Student: What surface of the target does the binder cover?

Tutor: The site in question, on the human lysosomal thioesterase PPT2, is a patch of loops, strands and helices mixing aromatic, polar and charged side chains.

Student: Here is the target: SYKPVIVVHGLFDSSYSFRHLLEYINETHPGTVVTVLDLFDGRESLRPLWEQVQGFREAVVPIMAKAPQGVHLICYSQGGLVCRALLSVMDDHNVDSFISLSSPQMGQYGDTDYLKWLFPTSMRSNLYRICYSPWGQEFSICNYWHDPHHDDLYLNASSFLALINGERDHPNATVWRKNFLRVGHLVLIGGPDDGVITPWQSSFFGFYDANETVLEMEEQLVYLRDSFGLKTLLARGAIVRCPMAGISHTAWHSNRTLYETCIEPWLS

And the starting antibody Fv: VH: QVQLVQSGAEVKKPGSSVKVSCKASGGTFSNYAISWVRQAPGQGLEYLGYIIPDYGTANYNEKFKGRVTITADKSTSTAYMELSSLRSEDTAVYYCARGSKYFDWTPYYMDVWGQGTMVTVSS VL: DVVMTQSPLSLPVTLGQPASISCRSSQSLVHSDGNTYLYWFQQRPGQSPRRLIYKVSNRDSGVPDRFSGSGSGTDFTLKISRVEAEDVGVYYCMQGTYWPPTFGQGTKLEIK

Predicted structure:
């Protein structure tokens, strides 16, 4: 039988968005128990990411307990950051495949409609003034805002991303790395036509340098220092990179070719 | 200086399949998007799809409704495009082109093109 | 699919004179990263396409400076300041902002 699958949604999202993904799993892996976590829906997805991590942790514990052989995580967009933090803070997780579906793993530096809705006069060049304040850090979007032109502010003010990436010292960093390394596979999915994740390579742990040139995962300081285990996972053969063009941000969980190519092989 | 060399011209009957090859030499292959584009006689250009050989990831223009399959063999630096259930309107020159590296940010760059392969579909 | 419309479809030009080719998209080509992925290709008779211009206005290596690209949003132009005999061929615009990439119909440039 197949391992249970836990699905974690993104910003302004709900469990209904995954109806097509559920169909694909049922067709290829009949009998798989799939749970789409119905927490922090809609506007609640703006709550601080550490708060969301705590709530999702409480929800996954009984699911993992019922499946001693392990579980898989499929985590979409903002949900991929929640899941990565979850894997770091849980010393007893049994996740085999962590499937990160177009998630801003190294952060976001792009204008989006939901940012304009939340902060109407902002642009990516000035959003650091809001996001790198204590008030701004109360919004999930700001928890992973990563302005490459104000890296000193990011490193000092980020209450979430700089911590889970090991970019700022934290007493739990060694334990978090150990916990994250227990994952069987890290499956990174994304592509150039996403339209929301900026740079789209953030889904693969790439990101801008100060000149807005994208550096690949292997060029990032957090990889080179192995701050949270990326270098170790890559050396172990545990990182799968599955880039696919032609898929917009809202279509990653409803594209059959994407599922068959990038997701299906990892749902053992 | 990378070069893309394609297989020779083909004549096919309607309903059959064709598989066109595209071999890279003089440069890197496997970490680039390898795109396929066709041009019917006297007509414009039409994008078919791509593959990134390192990852085996491919995507296709929906217009071909599952008739196109793009694959690659990293050991021989060769990409393949197979078009099935051929129709007379599939008569065209088929080009491969090297796109961006998968982490470049200039999608669909197609800066190096093969010489083209004429595929003729007639009874 | 994004529709790319070129005009004129046929462009006879006297040697040494300027030429201008228009390309219009059915929707804005501005990507979420702020770039506009609009390309120009040249196809000489009997040859494969050759990229001339990437991201609206950037000339490829080896492309003469008499070629220039401009435009924004939905409206783009390729200009040749002084047409030479070697410029004969068909010119295509292409968008790469939205899947799938799509081409204009082509503009056939001929010497009068």
């Amino acid at each position: 039988s197949y391992k249970p699958v836990i699905v974690v949604h993104g910003l302004f999202d709900s469990s209904y968005s995954f109806r097509h993904l559920l169909e694909y799993i049922n067709e290829t892996h009949p009998g798989t128990v799939v749970t789409v976590l119905d927490l922090f829906d809609g506007r609640e997805s703006l709550r601080p990411l550490w708060e969301q991590v705590q709530g999702f942790r409480e929800a996954v514990v009984p699911i993992m307990a019922k499946a001693p052989q392990g579980v898989h995580l499929i985590c979409y967009s903002q949900g991929g950051l929640v899941c990565r933090a979850l894997l770091s803070v849980m010393d007893d997780h049994n996740v085999d495949s962590f499937i990160s579906l177009s998630s801003p793993q190294m952060g976001q530096y792009g204008d989006t409609d939901y940012l304009k809705w939340l902060f109407p006069t902002s642009m990516r060049s000035n959003l650091y003034r809001i996001c790198y304040s204590p008030w701004g850090q109360e919004f999930s979007i700001c928890n992973y805002w990563h302005d490459p032109h104000h890296d000193d502010l990011y490193l000092n003010a980020s209450s979430f991303l700089a911590l889970i990436n090991g970019e700022r010292d934290h007493p739990n960093a060694t334990v978090w790395r150990k916990n994250f390394l227990r994952v069987g596979h890290l499956v990174l999915i994304g592509g150039p036509d996403d339209g929301v994740i900026t740079p789209w390579q953030s889904s693969f742990f790439g990101f801008y340098d100060a000149n807005e040139t994208v550096l690949e995962m292997e060029e990032q300081l957090v990889y080179l220092r192995d701050s949270f285990g990326l270098k170790t996972l890559l050396a172990r053969g545990a990182i799968v990179r599955c880039p696919m063009a032609g898929i917009s941000h809202t279509a990653w969980h409803s594209n059959r070719t994407l599922y068959e190519t990038c997701i299906e092989p990892w749902l053992s | 200086q990378v070069q893309l060399v394609q297989s020779g011209a083909e004549v096919k009957k309607p309903g059959s399949s064709v598989k066109v090859s595209c071999k890279a030499s003089g440069g890197t292959f496997s970490n680039y998007a390898i795109s396929w584009v066709r041009q019917a006689p006297g007509q414009g250009l039409e994008y078919l799809g791509y593959i990134i050989p390192d990852y085996g990831t491919a995507n296709y223009n929906e217009k071909f409704k599952g008739r196109v399959t793009i694959t690659a063999d990293k050991s021989t630096s060769t990409a393949y495009m197979e078009l099935s259930s051929l129709r007379s309107e599939d008569t065209a020159v088929y080009y491969c082109a090297r796109g961006s590296k998968y982490f470049d940010w200039t999608p669909y760059y197609m800066d190096v093109w093969g010489q083209g392969t004429m595929v003729t579909v007639s009874s | 699919d994004v529709v790319m419309t070129q005009s004129p479809l046929s462009l006879p030009v006297t040697l040494g004179q300027p030429a201008s080719i228009s390309c219009r998209s059915s929707q804005s080509l501005v990507h979420s990263d702020g770039n506009t992925y609009l390309y120009w290709f040249q196809q000489r008779p009997g040859q494969s396409p050759r990229r001339l211009i990437y991201k609206v206005s950037n000339r490829d290596s080896g492309v003469p400076d008499r070629f220039s690209g401009s435009g924004s949003g939905t409206d783009f132009t390729l200009k040749i300041s002084r047409v030479e005999a070697e410029d004969v061929g068909v010119y295509y615009c292409m968008q790469g902002t939205y899947w799938p990439p799509t081409f204009g119909q082509g503009t056939k440039l001929e010497i009068k």

Tutor: H: and L: mark the binder's heavy and light chains, each numbered sequentially, and residues without a prefix are the target's. All structures and binding effects here are predictions from modelled interfaces, not measurements. We compare each mutant with the reference, the best design so far. Initially that is the starting Fv, which has no reliable placement on PPT2.

Student: Does H:D54I + H:A58P give better affinity than the reference has?

Tutor: No, predicted affinity is about equally poor. Both swaps lie in CDR-H2, and the binder still finds no convincing position, so there are no contacts to interpret. Neither is kept.

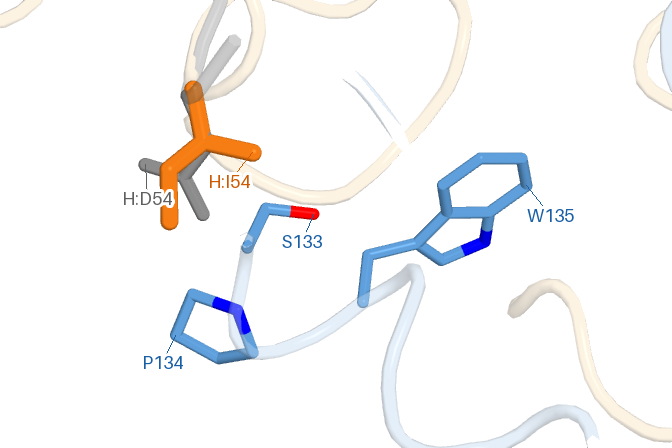
H:D54I near target Ser133, Pro134 and Trp135, with the old binder laid onto the new pose, the old side chain gray, the new one orange and target residues blue. Only one of the repeated predictions is pictured each time, with dashes for its possible hydrogen bonds; the discussion ignores those that don't recur across predictions.

Student: Would H:A33Y + L:S32F make the binder better?

Tutor: Probably not; it looks unchanged. Adding aromatic rings to CDR-H1 and CDR-L1 leaves the placement uncertain, and the starting design remains the reference.

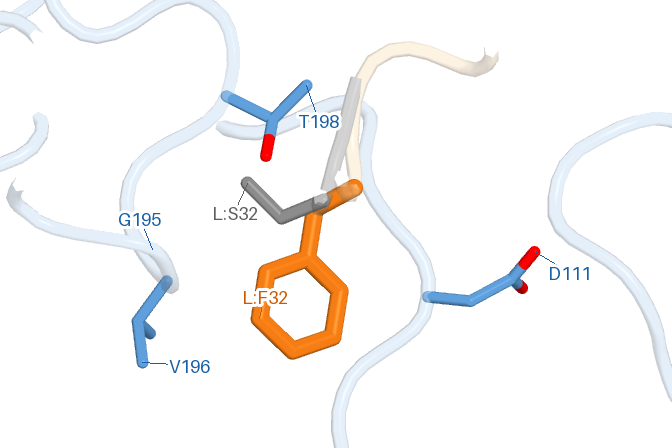
L:S32F with target Asp111, Gly195, Val196 and Thr198.

Student: Would H:A58S + H:Y102W count as affinity-maturing?

Tutor: Yes, predicted affinity matures greatly. A defined pose appears, with H:Trp102 in CDR-H3 lying against Trp200, Phe204, Arg241 and Pro243. Its broad indole plausibly covers these rings and the arginine better than tyrosine can. H:Ser58 only grazes Met244 and Thr257, though this pair alone cannot apportion the credit. This mutant becomes the reference.

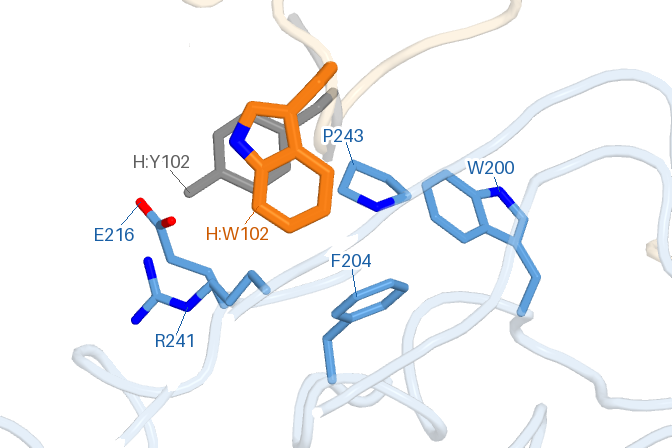
H:Y102W with target Trp200, Phe204, Glu216, Arg241 and Pro243.

Student: Is H:Y55W + H:Y108N bad news for binding?

Tutor: Yes, predicted binding is far worse. In the reference, H:Tyr55 in CDR-H2 rests on Arg241 and Pro243, and H:Tyr108 in CDR-H3 hydrogen-bonds to Asp193. The mutant has no dependable pose. Tryptophan may be too bulky, or asparagine too short to reach, but we cannot tell which matters. Both tyrosines stay.

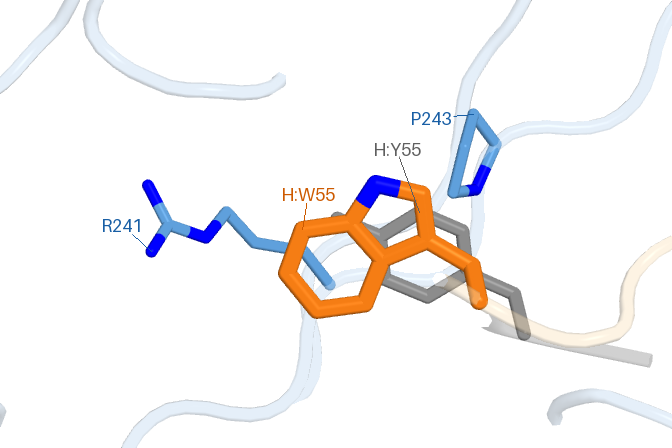
H:Y55W with target Arg241 and Pro243.

Student: Does H:D54E + H:W105S improve on the reference's affinity?

Tutor: No, predicted affinity is about equal. Neither acid at H:54 holds a steady contact. H:Trp105 in CDR-H3 leans on Trp200, whereas serine only brushes Trp200 and Gln201, and H:Ile52 gains contact with Pro243. This tryptophan seems dispensable, but the reference stands.

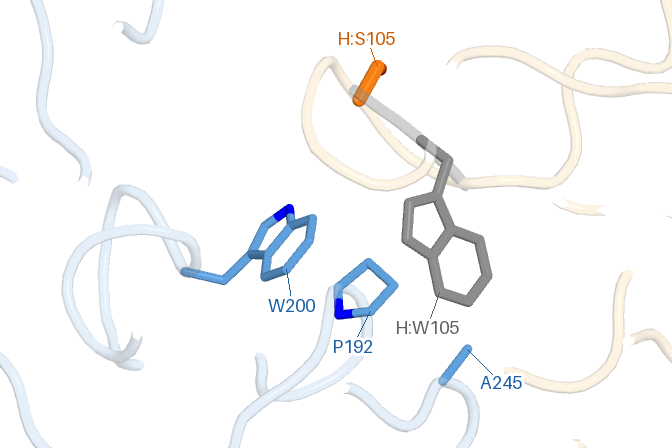
H:W105S with target Pro192, Trp200 and Ala245.

Student: Would H:D54E + H:S58A + H:W102Y make a better binder?

Tutor: Probably not; it looks far worse. H:Tyr102 keeps none of tryptophan's contacts with Trp200, Phe204, Arg241 and Pro243, and H:Thr57 loses its packing against Met244. H:Glu54 remains unengaged, and H:Ala58 just skims Met244. Losing the indole is the likeliest cause, although three swaps come together. None carries forward.

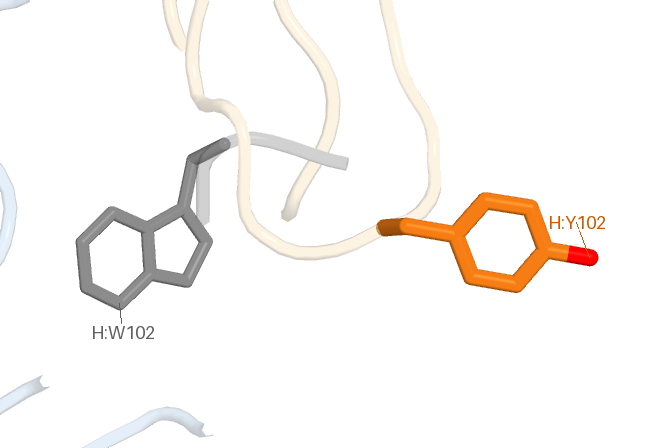
H:W102Y, with the old binder laid onto the new pose and no target residue close enough to draw.

Student: Would H:A33Y + L:H31R + L:S32F mature affinity?

Tutor: Yes, it matures predicted affinity. H:Tyr33 reaches Ala245, where alanine has no steady contact. In CDR-L1, L:Arg31 keeps histidine's hydrogen bond to the Pro192 backbone, and its positive charge adds a salt bridge with Asp193. L:Phe32 gives up serine's bond to the Gly195 backbone and lies against Asp193 and Gly195. H:Ile52 also meets Pro243. No single swap can claim the gain, and all three enter the new reference.

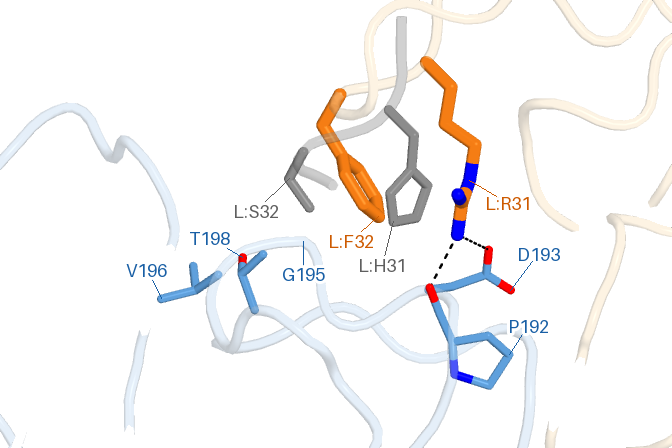
L:S32F and L:H31R with target Pro192, Asp193, Gly195, Val196 and Thr198.

Student: Is H:S58A + H:W105S + L:F32Y bad news?

Tutor: No, the prediction is neither good nor bad. H:58 still only grazes Met244 and Thr257. H:Ser105 trades tryptophan's packing, now on Pro192 and Ala245, for a hydrogen bond to Gln201. L:Tyr32 leaves Asp193, covers Gly195, Val196 and Thr198, and bonds to the Ile197 backbone. H:Asn59 and H:Tyr108 add packing too. Gains and losses may cancel, and the reference stays.

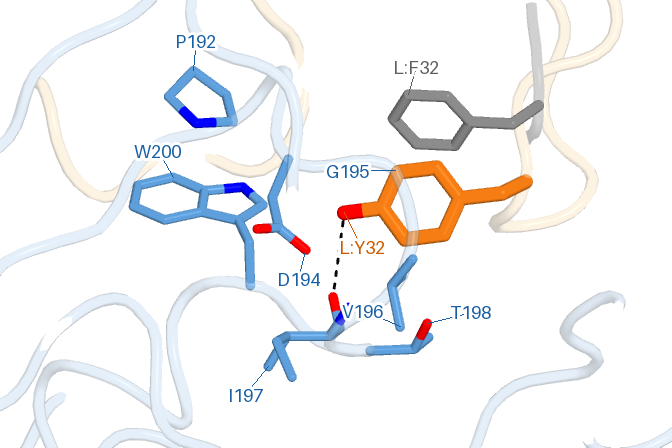
L:F32Y with target residues including Gly195, Val196, Ile197 and Thr198.

Student: Does H:T57F + L:R31F give better affinity?

Tutor: No, predicted affinity is far poorer, and no trustworthy pose remains. In the reference, H:Thr57 in CDR-H2 nestles among Cys242, Pro243, Met244 and Thr261 and hydrogen-bonds to the Pro243 backbone, while L:Arg31 holds Pro192 and Asp193. Phenylalanine may crowd the first site and cannot supply the charge at the second. Either could explain the loss, and both swaps are dropped.

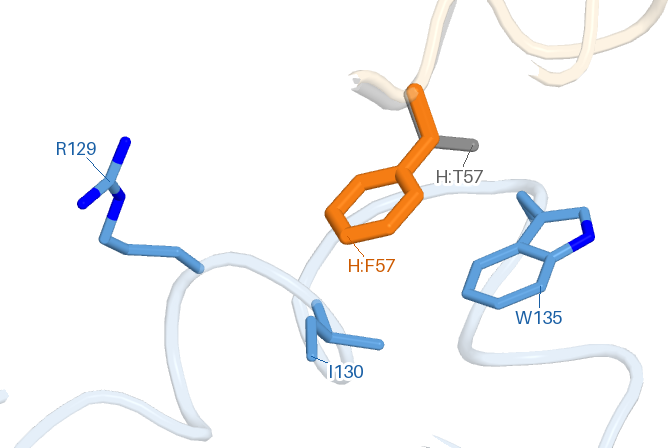
H:T57F near target Arg129, Ile130 and Trp135, with the old binder laid onto the new pose.

Student: Would H:V112Y + L:F32S improve the binder?

Tutor: Probably not; it looks unchanged. H:112, in CDR-H3, makes no lasting contact with either side chain. L:Ser32 leaves phenylalanine's place on Asp193 and Gly195 to sit against Gly110 and Thr198, hydrogen-bonding to Thr198 and, backbone to backbone, to Asp111. Among other shifts, the L:Asp33 backbone bonds to Arg124 and H:Thr57 loses Cys242. The polar contacts may simply offset the missing ring. We keep the reference.

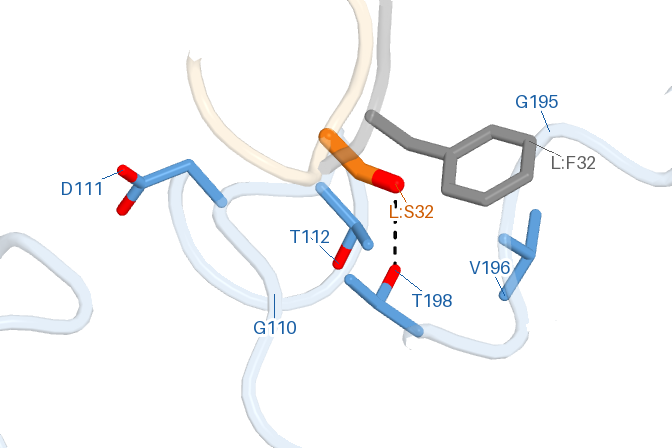
L:F32S near target Gly110, Asp111, Gly195 and Thr198, with the old binder laid onto the new pose.

Student: Would H:W105S + L:F32T be an affinity-maturing change?

Tutor: Yes, modelled affinity improves. L:Thr32 also leaves Asp193 and Gly195, forming the same bonds as serine while fitting against Gly110, Asp111, Thr112 and Thr198. H:Ser105 again exchanges Pro192 and Ala245 for a bond to Gln201. H:Tyr108 settles onto Asp193 and Ala245, and L:Asp33 bonds to Arg124, though H:Thr57 loses Cys242.

Threonine's extra methyl may add useful packing. However, neither swap is tested alone, and the earlier ties containing H:W105S do not exclude a joint effect. This mutant is the new reference.

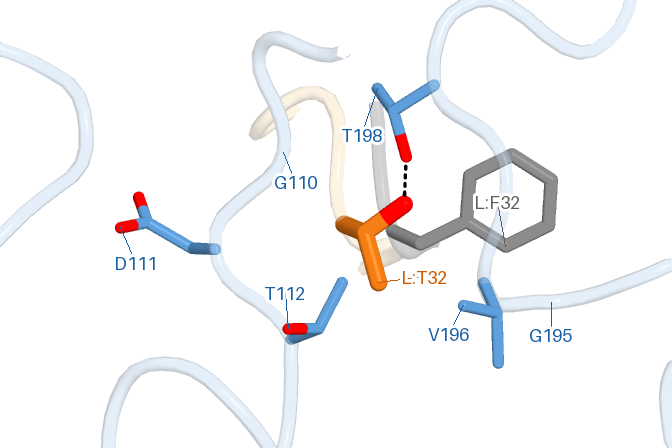
L:F32T near target Gly110, Asp111, Thr112 and Thr198, with the old binder laid onto the new pose.

Student: Is L:W99S bad news for binding?

Tutor: Probably yes, though the prediction leaves some doubt. L:Trp99 in CDR-L3 spans Asp193 and Gly246, while serine reaches only Gly246. H:Thr106 and H:Pro107 gain packing, but H:Ser105 loses its Gln201 bond, and packing disappears between H:Thr57 and Pro243 and between H:Tyr108 and Ala245. The large ring may help seat the neighbouring heavy-chain loops, and it stays.

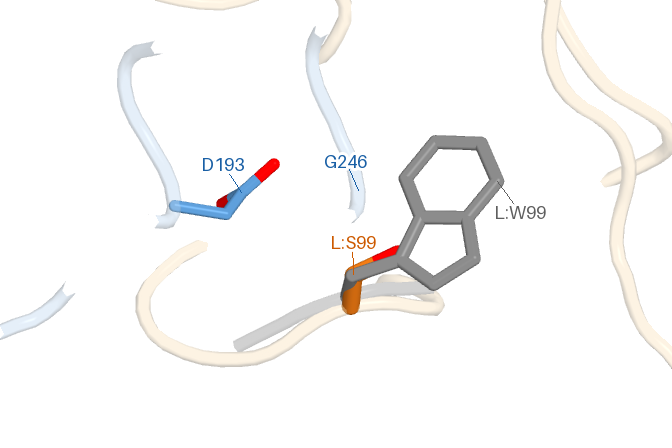
L:W99S with target Asp193 and Gly246.

Student: Does H:D54E + H:S58A give better affinity than the reference?

Tutor: No, expected affinity is about equal. H:54 still has no steady partner, and either residue at H:58 only skims Met244 and Thr257, so the reference is unchanged. These same swaps accompany H:W102Y in the earlier large loss. Although the background differs, their neutrality here points to H:Trp102 as the decisive residue there.

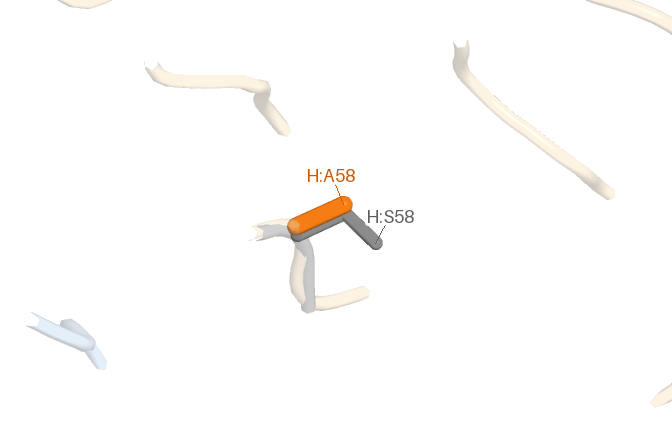
H:S58A, with no target residue close enough to draw.

Student: Would H:S58Y make the binder better?

Tutor: Probably not; it looks about the same. Tyrosine turns serine's glancing contact with Thr257 into real packing, and H:Pro107 meets Pro192. Meanwhile H:Ile52 loses Pro243, H:Trp102 loses Trp200 and H:Tyr108 loses Ala245. The added bulk seems only to redistribute contact, and the swap is not kept.

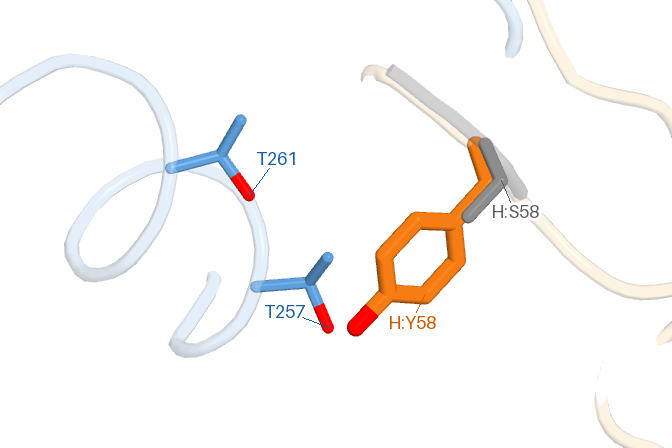
H:S58Y with target Thr257 and Thr261.

Student: Which design is best overall?

Tutor: The one carrying H:A33Y + H:A58S + H:Y102W + H:W105S + L:H31R + L:S32T. It has a confidently modelled interface and is predicted to bind far better than the start.

Its sequence is: VH: QVQLVQSGAEVKKPGSSVKVSCKASGGTFSNYYISWVRQAPGQGLEYLGYIIPDYGTSNYNEKFKGRVTITADKSTSTAYMELSSLRSEDTAVYYCARGSKWFDSTPYYMDVWGQGTMVTVSS VL: DVVMTQSPLSLPVTLGQPASISCRSSQSLVRTDGNTYLYWFQQRPGQSPRRLIYKVSNRDSGVPDRFSGSGSGTDFTLKISRVEAEDVGVYYCMQGTYWPPTFGQGTKLEIK

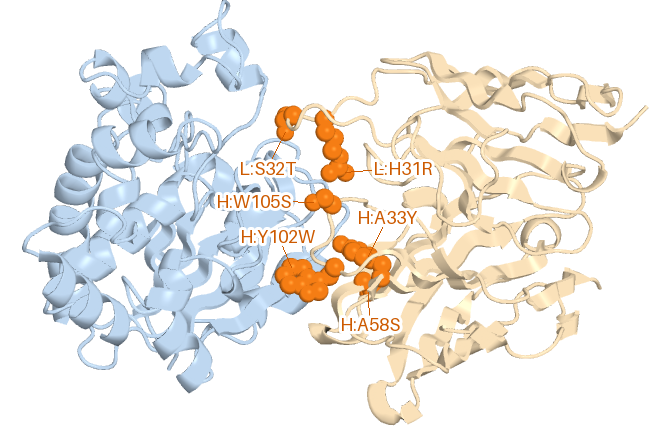
The whole final complex, with the target pale blue, the binder pale orange and side chains that differ from the start as orange spheres.

Student: So what does this target want from a binder?

Tutor: Most clearly, the predictions favor tryptophan at H:102, against Trp200, Phe204, Arg241 and Pro243. Beside it, H:Phe103, never varied, covers Gln201 and Val214 through Glu216. Along Arg241 to Ala245, the favored design places tyrosines at H:33, H:50 and H:55, with H:Tyr50, H:Thr57 and H:Asn59 hydrogen-bonding to the target's backbone.

Around Asp193, the predictions favor a positive arginine at L:31, a hydrogen-bonding tyrosine at H:108 and probably tryptophan at L:99. Small hydroxyl-bearing residues do well together at L:32 and H:105: threonine by Asp111 and Thr198, and serine by Gln201. Most of these preferences rest on combined swaps.

The predictions argue against returning H:102 to tyrosine, against the pairs H:Y55W + H:Y108N and H:T57F + L:R31F, and more tentatively against shrinking L:99. The swaps tried at H:54, H:58 and H:112 show no benefit of their own.